The starting design was a 118-residue nanobody (VHH) directed against a DUF1508 domain-containing protein from Crocosphaera.

Target sequence: MSSFRVHSLIVCPKHLLLVFYTDRRAYQFRVVNNQGKIFGTTEIFYTENAAENAARKCLVEQNL

Starting nanobody: EVQLVESGGRLVRTGGSLRLSCAASGSSSQLIYTGWFRQAPGKEREVVALIISGNGESWHADFVKGRFTISRDNAKNTVYLQMNSLKPEDTAVYYCAALSMRKFQMYWGQGTQVTVSS

In silico complex, binder last:
Amino acid sequence: MSSFRVHSLIVCPKHLLLVFYTDRRAYQFRVVNNQGKIFGTTEIFYTENAAENAARKCLVEQNL
Amino acid sequence: EVQLVESGGRLVRTGGSLRLSCAASGSSSQLIYTGWFRQAPGKEREVVALIISGNGESWHADFVKGRFTISRDNAKNTVYLQMNSLKPEDTAVYYCAALSMRKFQMYWGQGTQVTVSS
């Protein structure tokens, strides 16, 4: 059984930011655009703020 | 795999109400969220409302706040969108969508047409 847990869902006008806590006792993020395409990596972050900052940086890079 | 089937879309008058249903089948235990998107002709698809699978918290877009409510019946694996005070600008194809944690992939229904007339 997976132990992934959604930590926070942040909704932006054109994207969704997901920060979740994993079996590795760390955070990851994904960004989902309004057409359902998913961005992000398997990179691990040890605080929720670090994962959120990375998600927002990913959002800027994908839109610019 | 998860399959999503929407139902309930139809023609309604301005000010009317409509309830959309999205039944999930297959292995739905690995979903992050389930929700509703819509796409009007000539416009980009946009998120309407979401419900988080784990804790049941919901989110609604500002343009539907106070008018639409998302809810879930876990026994039926069904997510609903209650649509009140409908306006012509709500006319769109409404898609049920779910994000799977296993593949981090969106699953989409085929859509249900909602038409709001004056």

The nanobody sat across the target's β-strands. Its CDR1 and CDR2 loops covered target Val6, Leu9, Val11, Leu16 and Leu18, CDR3 reached target Phe4, Phe20, Arg30, Gly36 and Ile38, and the framework met the target's Asn34–Gln35 loop. Numbering is sequential along each chain and follows no antibody scheme.

All structures and binding changes came from computational prediction, not measurement. Each step mutated the best design so far, called the reference.

## Step 1

Q30Y, I32Y and Q105F replaced an isoleucine resting on target Leu18 and two glutamines that grazed target Ser2 and Ile38. Incorporating them was predicted to leave affinity about the same, and the reference stood. The variant could not be placed confidently, so its contacts were uncertain.

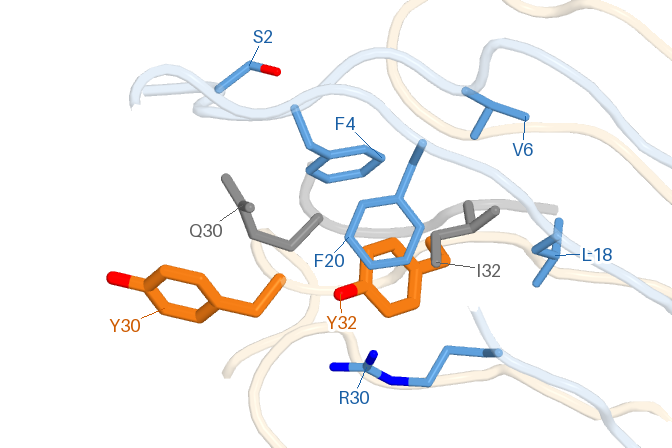
I32Y and Q30Y near target Ser2, Phe4, Leu18 and Phe20, with old side chains gray, new ones orange and target residues blue. Here and below, any dashes link polar atoms that lie close in one sampled model; the text goes by what most predictions agree on, which may be fewer bonds.

## Step 2

I32L, S58T and F104D came together. Binder Ile32 had touched target Leu18, Ser58 had no stable partner, and Phe104 lay against target Phe4, Phe20 and Arg30. Modelled binding came out about equal to the reference, which was retained. Leu32 reached target Phe4, Leu18 and Phe20, while Asp104 hydrogen-bonded to target Thr41. Packing gained at one site may have offset that lost at the other.

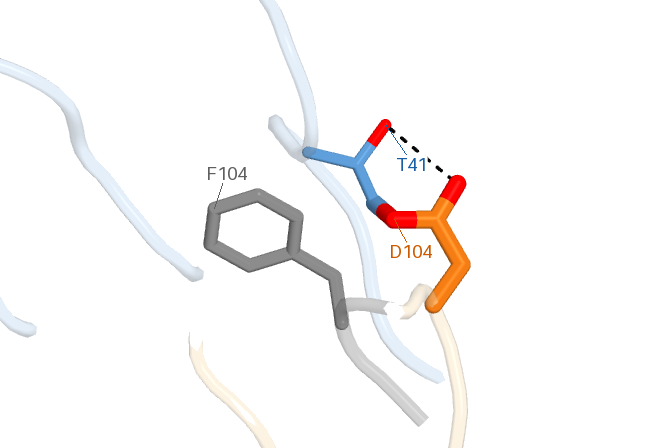
F104D beside target Thr41, with the old binder laid onto the new pose.

## Step 3

S53L changed a CDR2 serine with no lasting target contact. It rendered the binder neither more nor less potent in the prediction and was dropped. The leucine likewise found no steady partner.

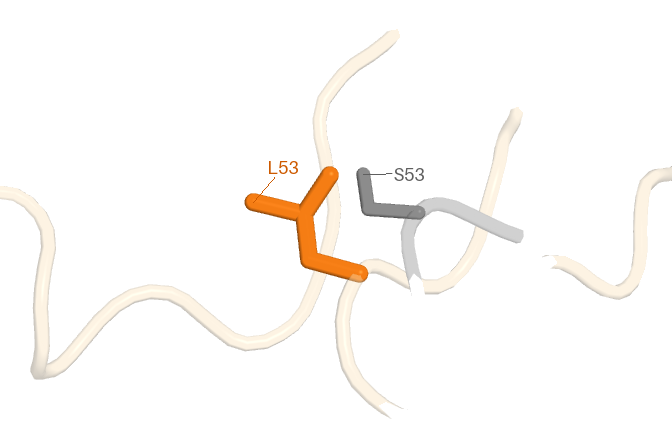
S53L, with no target residue near enough to draw.

## Step 4

M101W replaced a CDR3 methionine that rested on target Phe4. Predicted affinity turned out higher, and the variant became the reference. In a shifted pose, Trp101 contacted target Ser2, Phe4, Phe20 and Thr22 and made a backbone hydrogen bond to target Arg30. The broad indole probably covered this aromatic patch more fully.

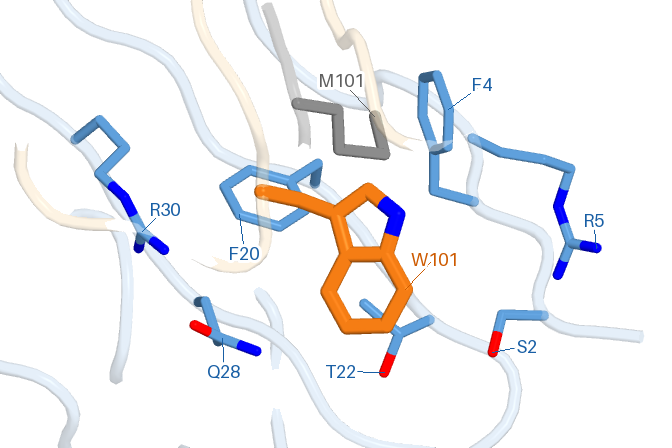
M101W among target Ser2, Phe4, Phe20, Thr22 and Arg30.

## Step 5

W101N exchanged that tryptophan on the aromatic patch for a small polar residue. Incorporating it was predicted to reduce affinity, so Trp101 stayed. No reliable pose emerged, but the loss was consistent with a need for a large nonpolar surface here.

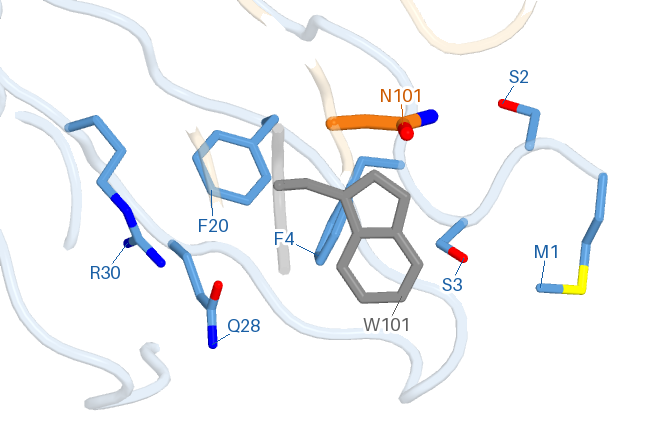
W101N near target Phe4, Phe20 and Arg30.

## Step 6

L31I, G54D and E57R altered a leucine that skimmed target Phe4 and two CDR2 residues without stable contacts. Computed binding came out stronger, and all three were carried forward. Asp54 lay against target Phe4 and Val6 and hydrogen-bonded to the Val6 backbone, whereas Ile31 and Arg57 made only glancing contact. Asp54 was thus the likeliest contributor, although it was never tested alone.

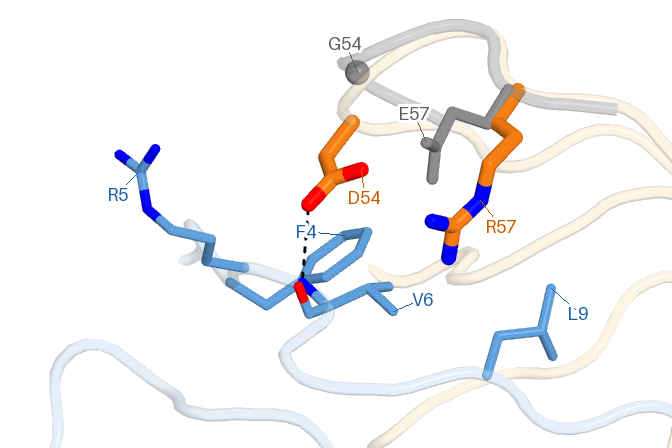
G54D and E57R beside target Phe4, Arg5, Val6 and Leu9.

## Step 7

F104N replaced a CDR3 ring that by now lay over target Arg30 and Ile38 through Thr42. It rendered the binder more potent in the model and was kept. Asn104 hydrogen-bonded to target Arg30, suggesting that a compact amide suited this partly polar surface better than a phenyl ring.

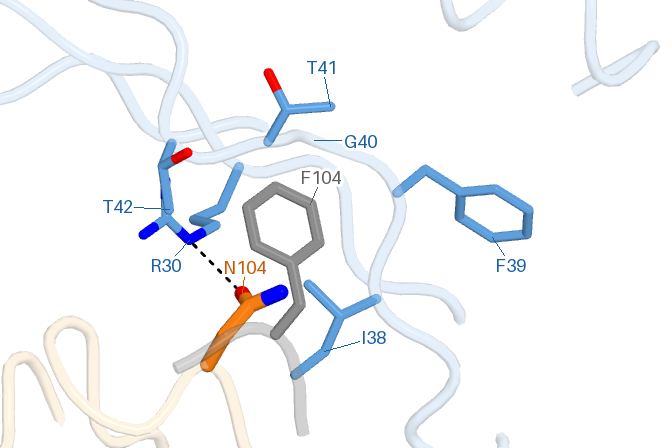
F104N with target Arg30 and Ile38 through Thr42.

## Step 8

T34M changed a CDR1 threonine that had no regular partner on the target. Predicted affinity turned out essentially unchanged, and the threonine remained. The methionine did not engage the target either.

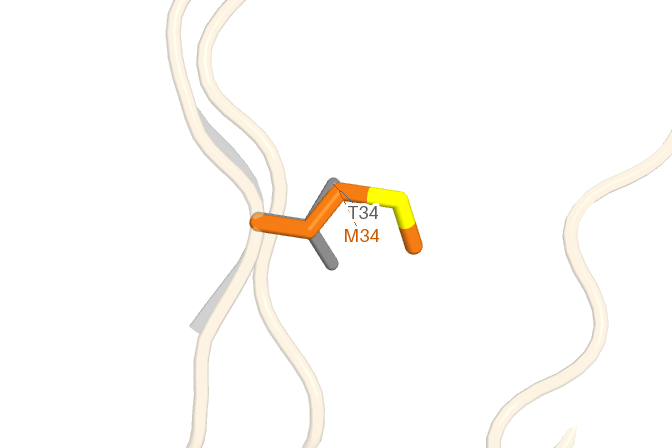
T34M, with no target residue within drawing range.

## Step 9

I32L and Y33F altered adjacent CDR1 residues, the first touching target Phe4, Val6, Leu18 and Phe20, the second target Leu16 and Leu18. Incorporating both was predicted to boost affinity, and they entered the reference. Leu32 settled on target Phe4 and Phe20, while Phe33 kept the tyrosine's partners. Shedding a hydroxyl beside two leucines may have helped, but the two effects were not separated.

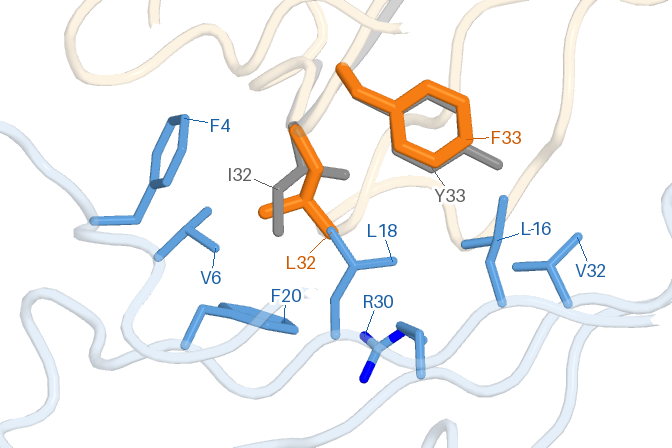
I32L and Y33F against target Phe4, Leu16, Leu18 and Phe20.

## Step 10

I31M, F33L and N104Y changed residues that respectively grazed target Phe4, covered target Leu16 and Leu18, and hydrogen-bonded to target Arg30. Modelled binding came out weaker, and the set was discarded. Met31 stayed peripheral, Leu33 no longer reached target Leu16, and Tyr104 lay on target Arg30, Thr41 and Thr42 without the hydrogen bond. Either loss could have mattered.

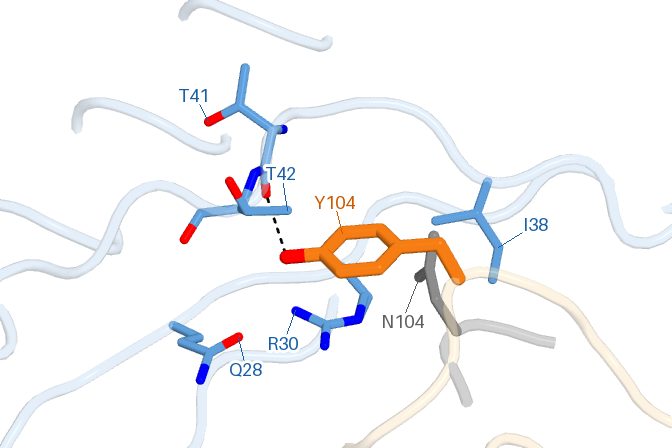
N104Y near target Arg30, Thr41 and Thr42.

## Step 11

I52N and M106V replaced an isoleucine on target Val6 and Leu9 and a methionine on target Gly36. The pair rendered the binder less potent in the prediction and was not kept. Val106 added contact with target Ile38, but Asn52 lost target Leu9. Placing an amide on an aliphatic patch was a plausible cause.

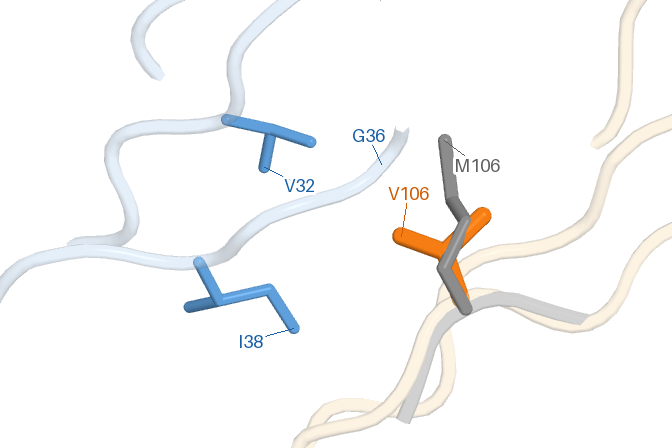
M106V beside target Val32, Gly36 and Ile38.

## Step 12

N104L replaced the amide bonded to target Arg30 with a similarly sized hydrocarbon. Computed affinity turned out lower, so Asn104 was retained. The leucine still touched Arg30 but could not hydrogen-bond through its side chain, supporting a role for that polar interaction.

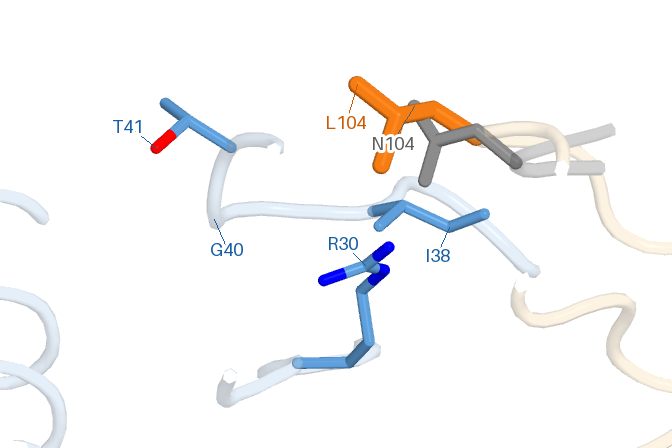
N104L near target Arg30, Ile38 and Thr41.

## Step 13

L32F, W59R and R102L were combined. Binder Leu32 had rested on target Phe4 and Phe20, Trp59 had covered target Leu9 and Val11, and Arg102 had formed a salt bridge with target Asp23. Incorporating them was predicted to reduce affinity sharply, and none was kept. Phe32 added target Leu18, Arg59 hydrogen-bonded to the backbone of target Leu9, and Leu102 disengaged. The lost salt bridge, a charge on a nonpolar patch or crowding by Phe32 could each have contributed.

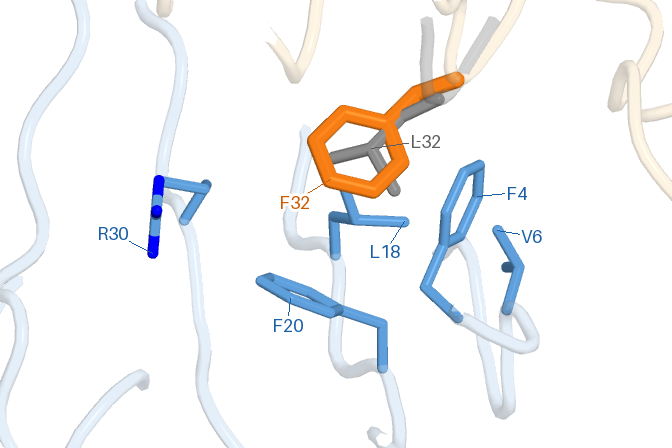
L32F among target Phe4, Leu18 and Phe20.

## Step 14

L32D put a carboxylate in place of the leucine on target Phe4 and Phe20. Modelled binding came out far weaker than for the reference, which stood. Asp32 touched only target Phe20, and binder Asp54 lost its packing against target Phe4 and Val6. Stripping water from a charge in this hydrophobic site was probably costly.

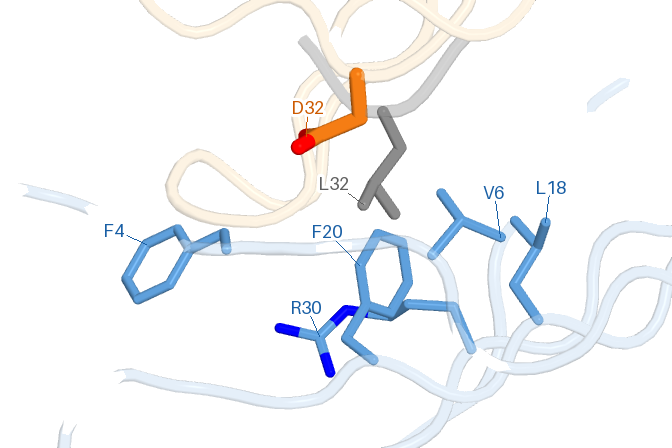
L32D among target Phe4, Val6 and Phe20.

## Step 15

S53L, W101L and M106T replaced a serine that now brushed target Phe4, the tryptophan on target Phe4, Phe20 and Thr22, and the methionine on target Gly36. They rendered the binder less potent in the model and were set aside. Leu53 remained marginal, and Thr106 hydrogen-bonded to the backbone of target Gly36. Leu101 touched target Phe20 and Arg30 but lacked the tryptophan's reach and backbone hydrogen bond, which may explain the decline.

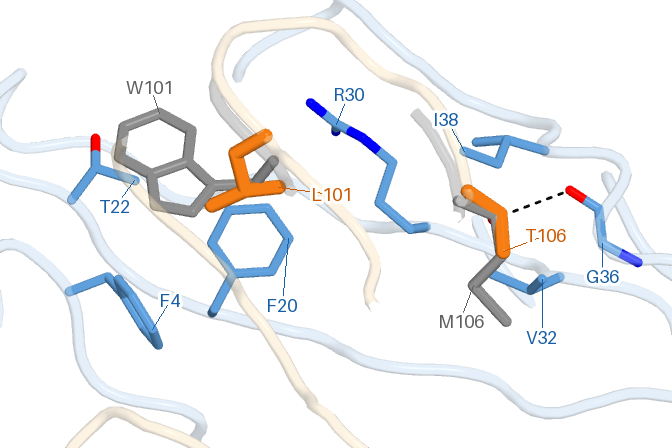
W101L and M106T with target Phe4, Phe20, Thr22, Arg30 and Gly36.

## Step 16

L32N substituted a neutral amide for the leucine on target Phe4 and Phe20. Predicted affinity turned out lower, and Leu32 stayed. Asn32 contacted target Phe4 and Leu18 but not Phe20. The loss was milder than with aspartate, suggesting that polarity was unfavorable here and negative charge more so.

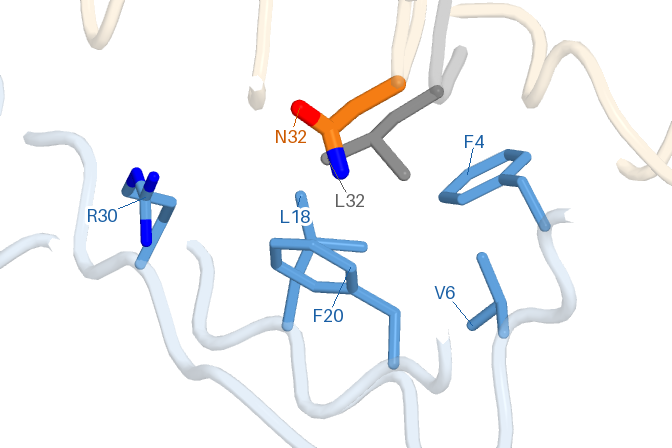
L32N among target Phe4, Leu18 and Phe20.

## Step 17

Q30S, S53L and M106T changed a glutamine hydrogen-bonded to target Ser3, the serine near target Phe4 and the methionine on target Gly36. Incorporating them was predicted to boost affinity, and all were adopted. Ser30 had no stable contact, Leu53 skimmed target Ser2 and Phe4, and Thr106 again hydrogen-bonded to the backbone of target Gly36, a plausible but unisolated source of the gain. The result also pointed to W101L as the likely liability in step 15.

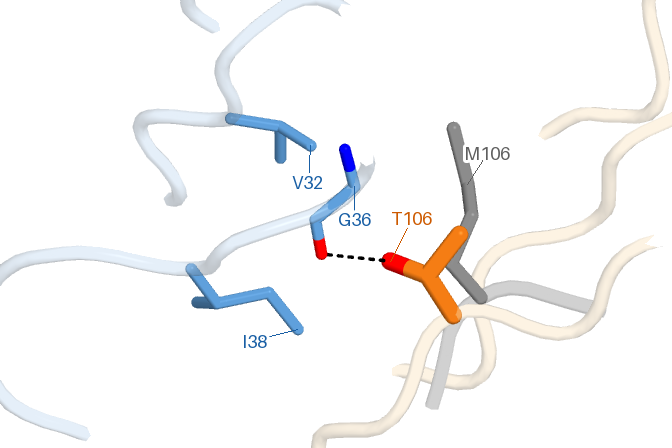
M106T beside target Val32, Gly36 and Ile38.

## Final design and target preferences

The step 17 variant was the best overall, with a confidently modelled interface and far stronger predicted binding than the start. It carried Q30S, L31I, I32L, Y33F, S53L, G54D, E57R, M101W, F104N and M106T.

Final nanobody: EVQLVESGGRLVRTGGSLRLSCAASGSSSSILFTGWFRQAPGKEREVVALIILDNGRSWHADFVKGRFTISRDNAKNTVYLQMNSLKPEDTAVYYCAALSWRKNQTYWGQGTQVTVSS

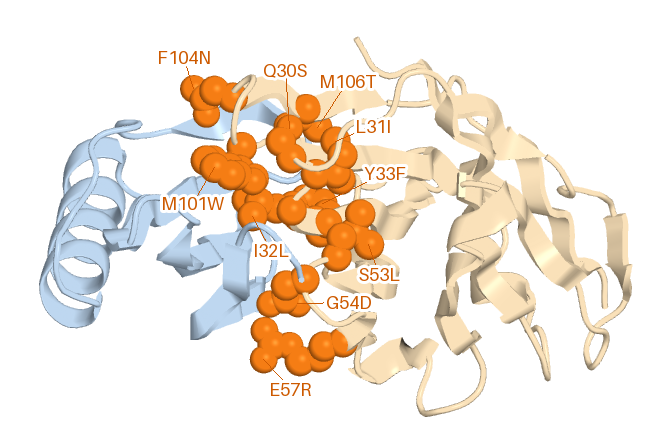
The final complex, with the target pale blue, the binder pale orange and side chains that differ from the start as orange spheres.

The predictions favored a hydrophobic core over the target's strands. The clearest preferences were for tryptophan at binder position 101, over target Phe20 and Thr22, and a nonpolar residue such as leucine at 32, against target Phe4 and Phe20. Binder Phe33 extended this core over target Leu16 and Leu18, while binder Leu50, Ile52 and Trp59 covered target Val6, Leu9 and Val11.

Around the core, the predictions favored matched polar groups, above all binder Asn104 facing target Arg30. Support for binder Asp54 and Thr106, bonded to the target backbone at Val6 and Gly36, and for binder Arg102, paired with target Asp23, came only from combined mutations. Framework residues Arg45 and Trp108 held the target's Asn34–Gln35 loop but were never varied.

The changes to avoid, as modelled, were polar or acidic residues at binder position 32, smaller side chains at 101 and hydrophobic replacements for Asn104. Less certainly, the predictions also disfavored polar or charged residues at binder positions 52 and 59 and loss of the positive charge at 102.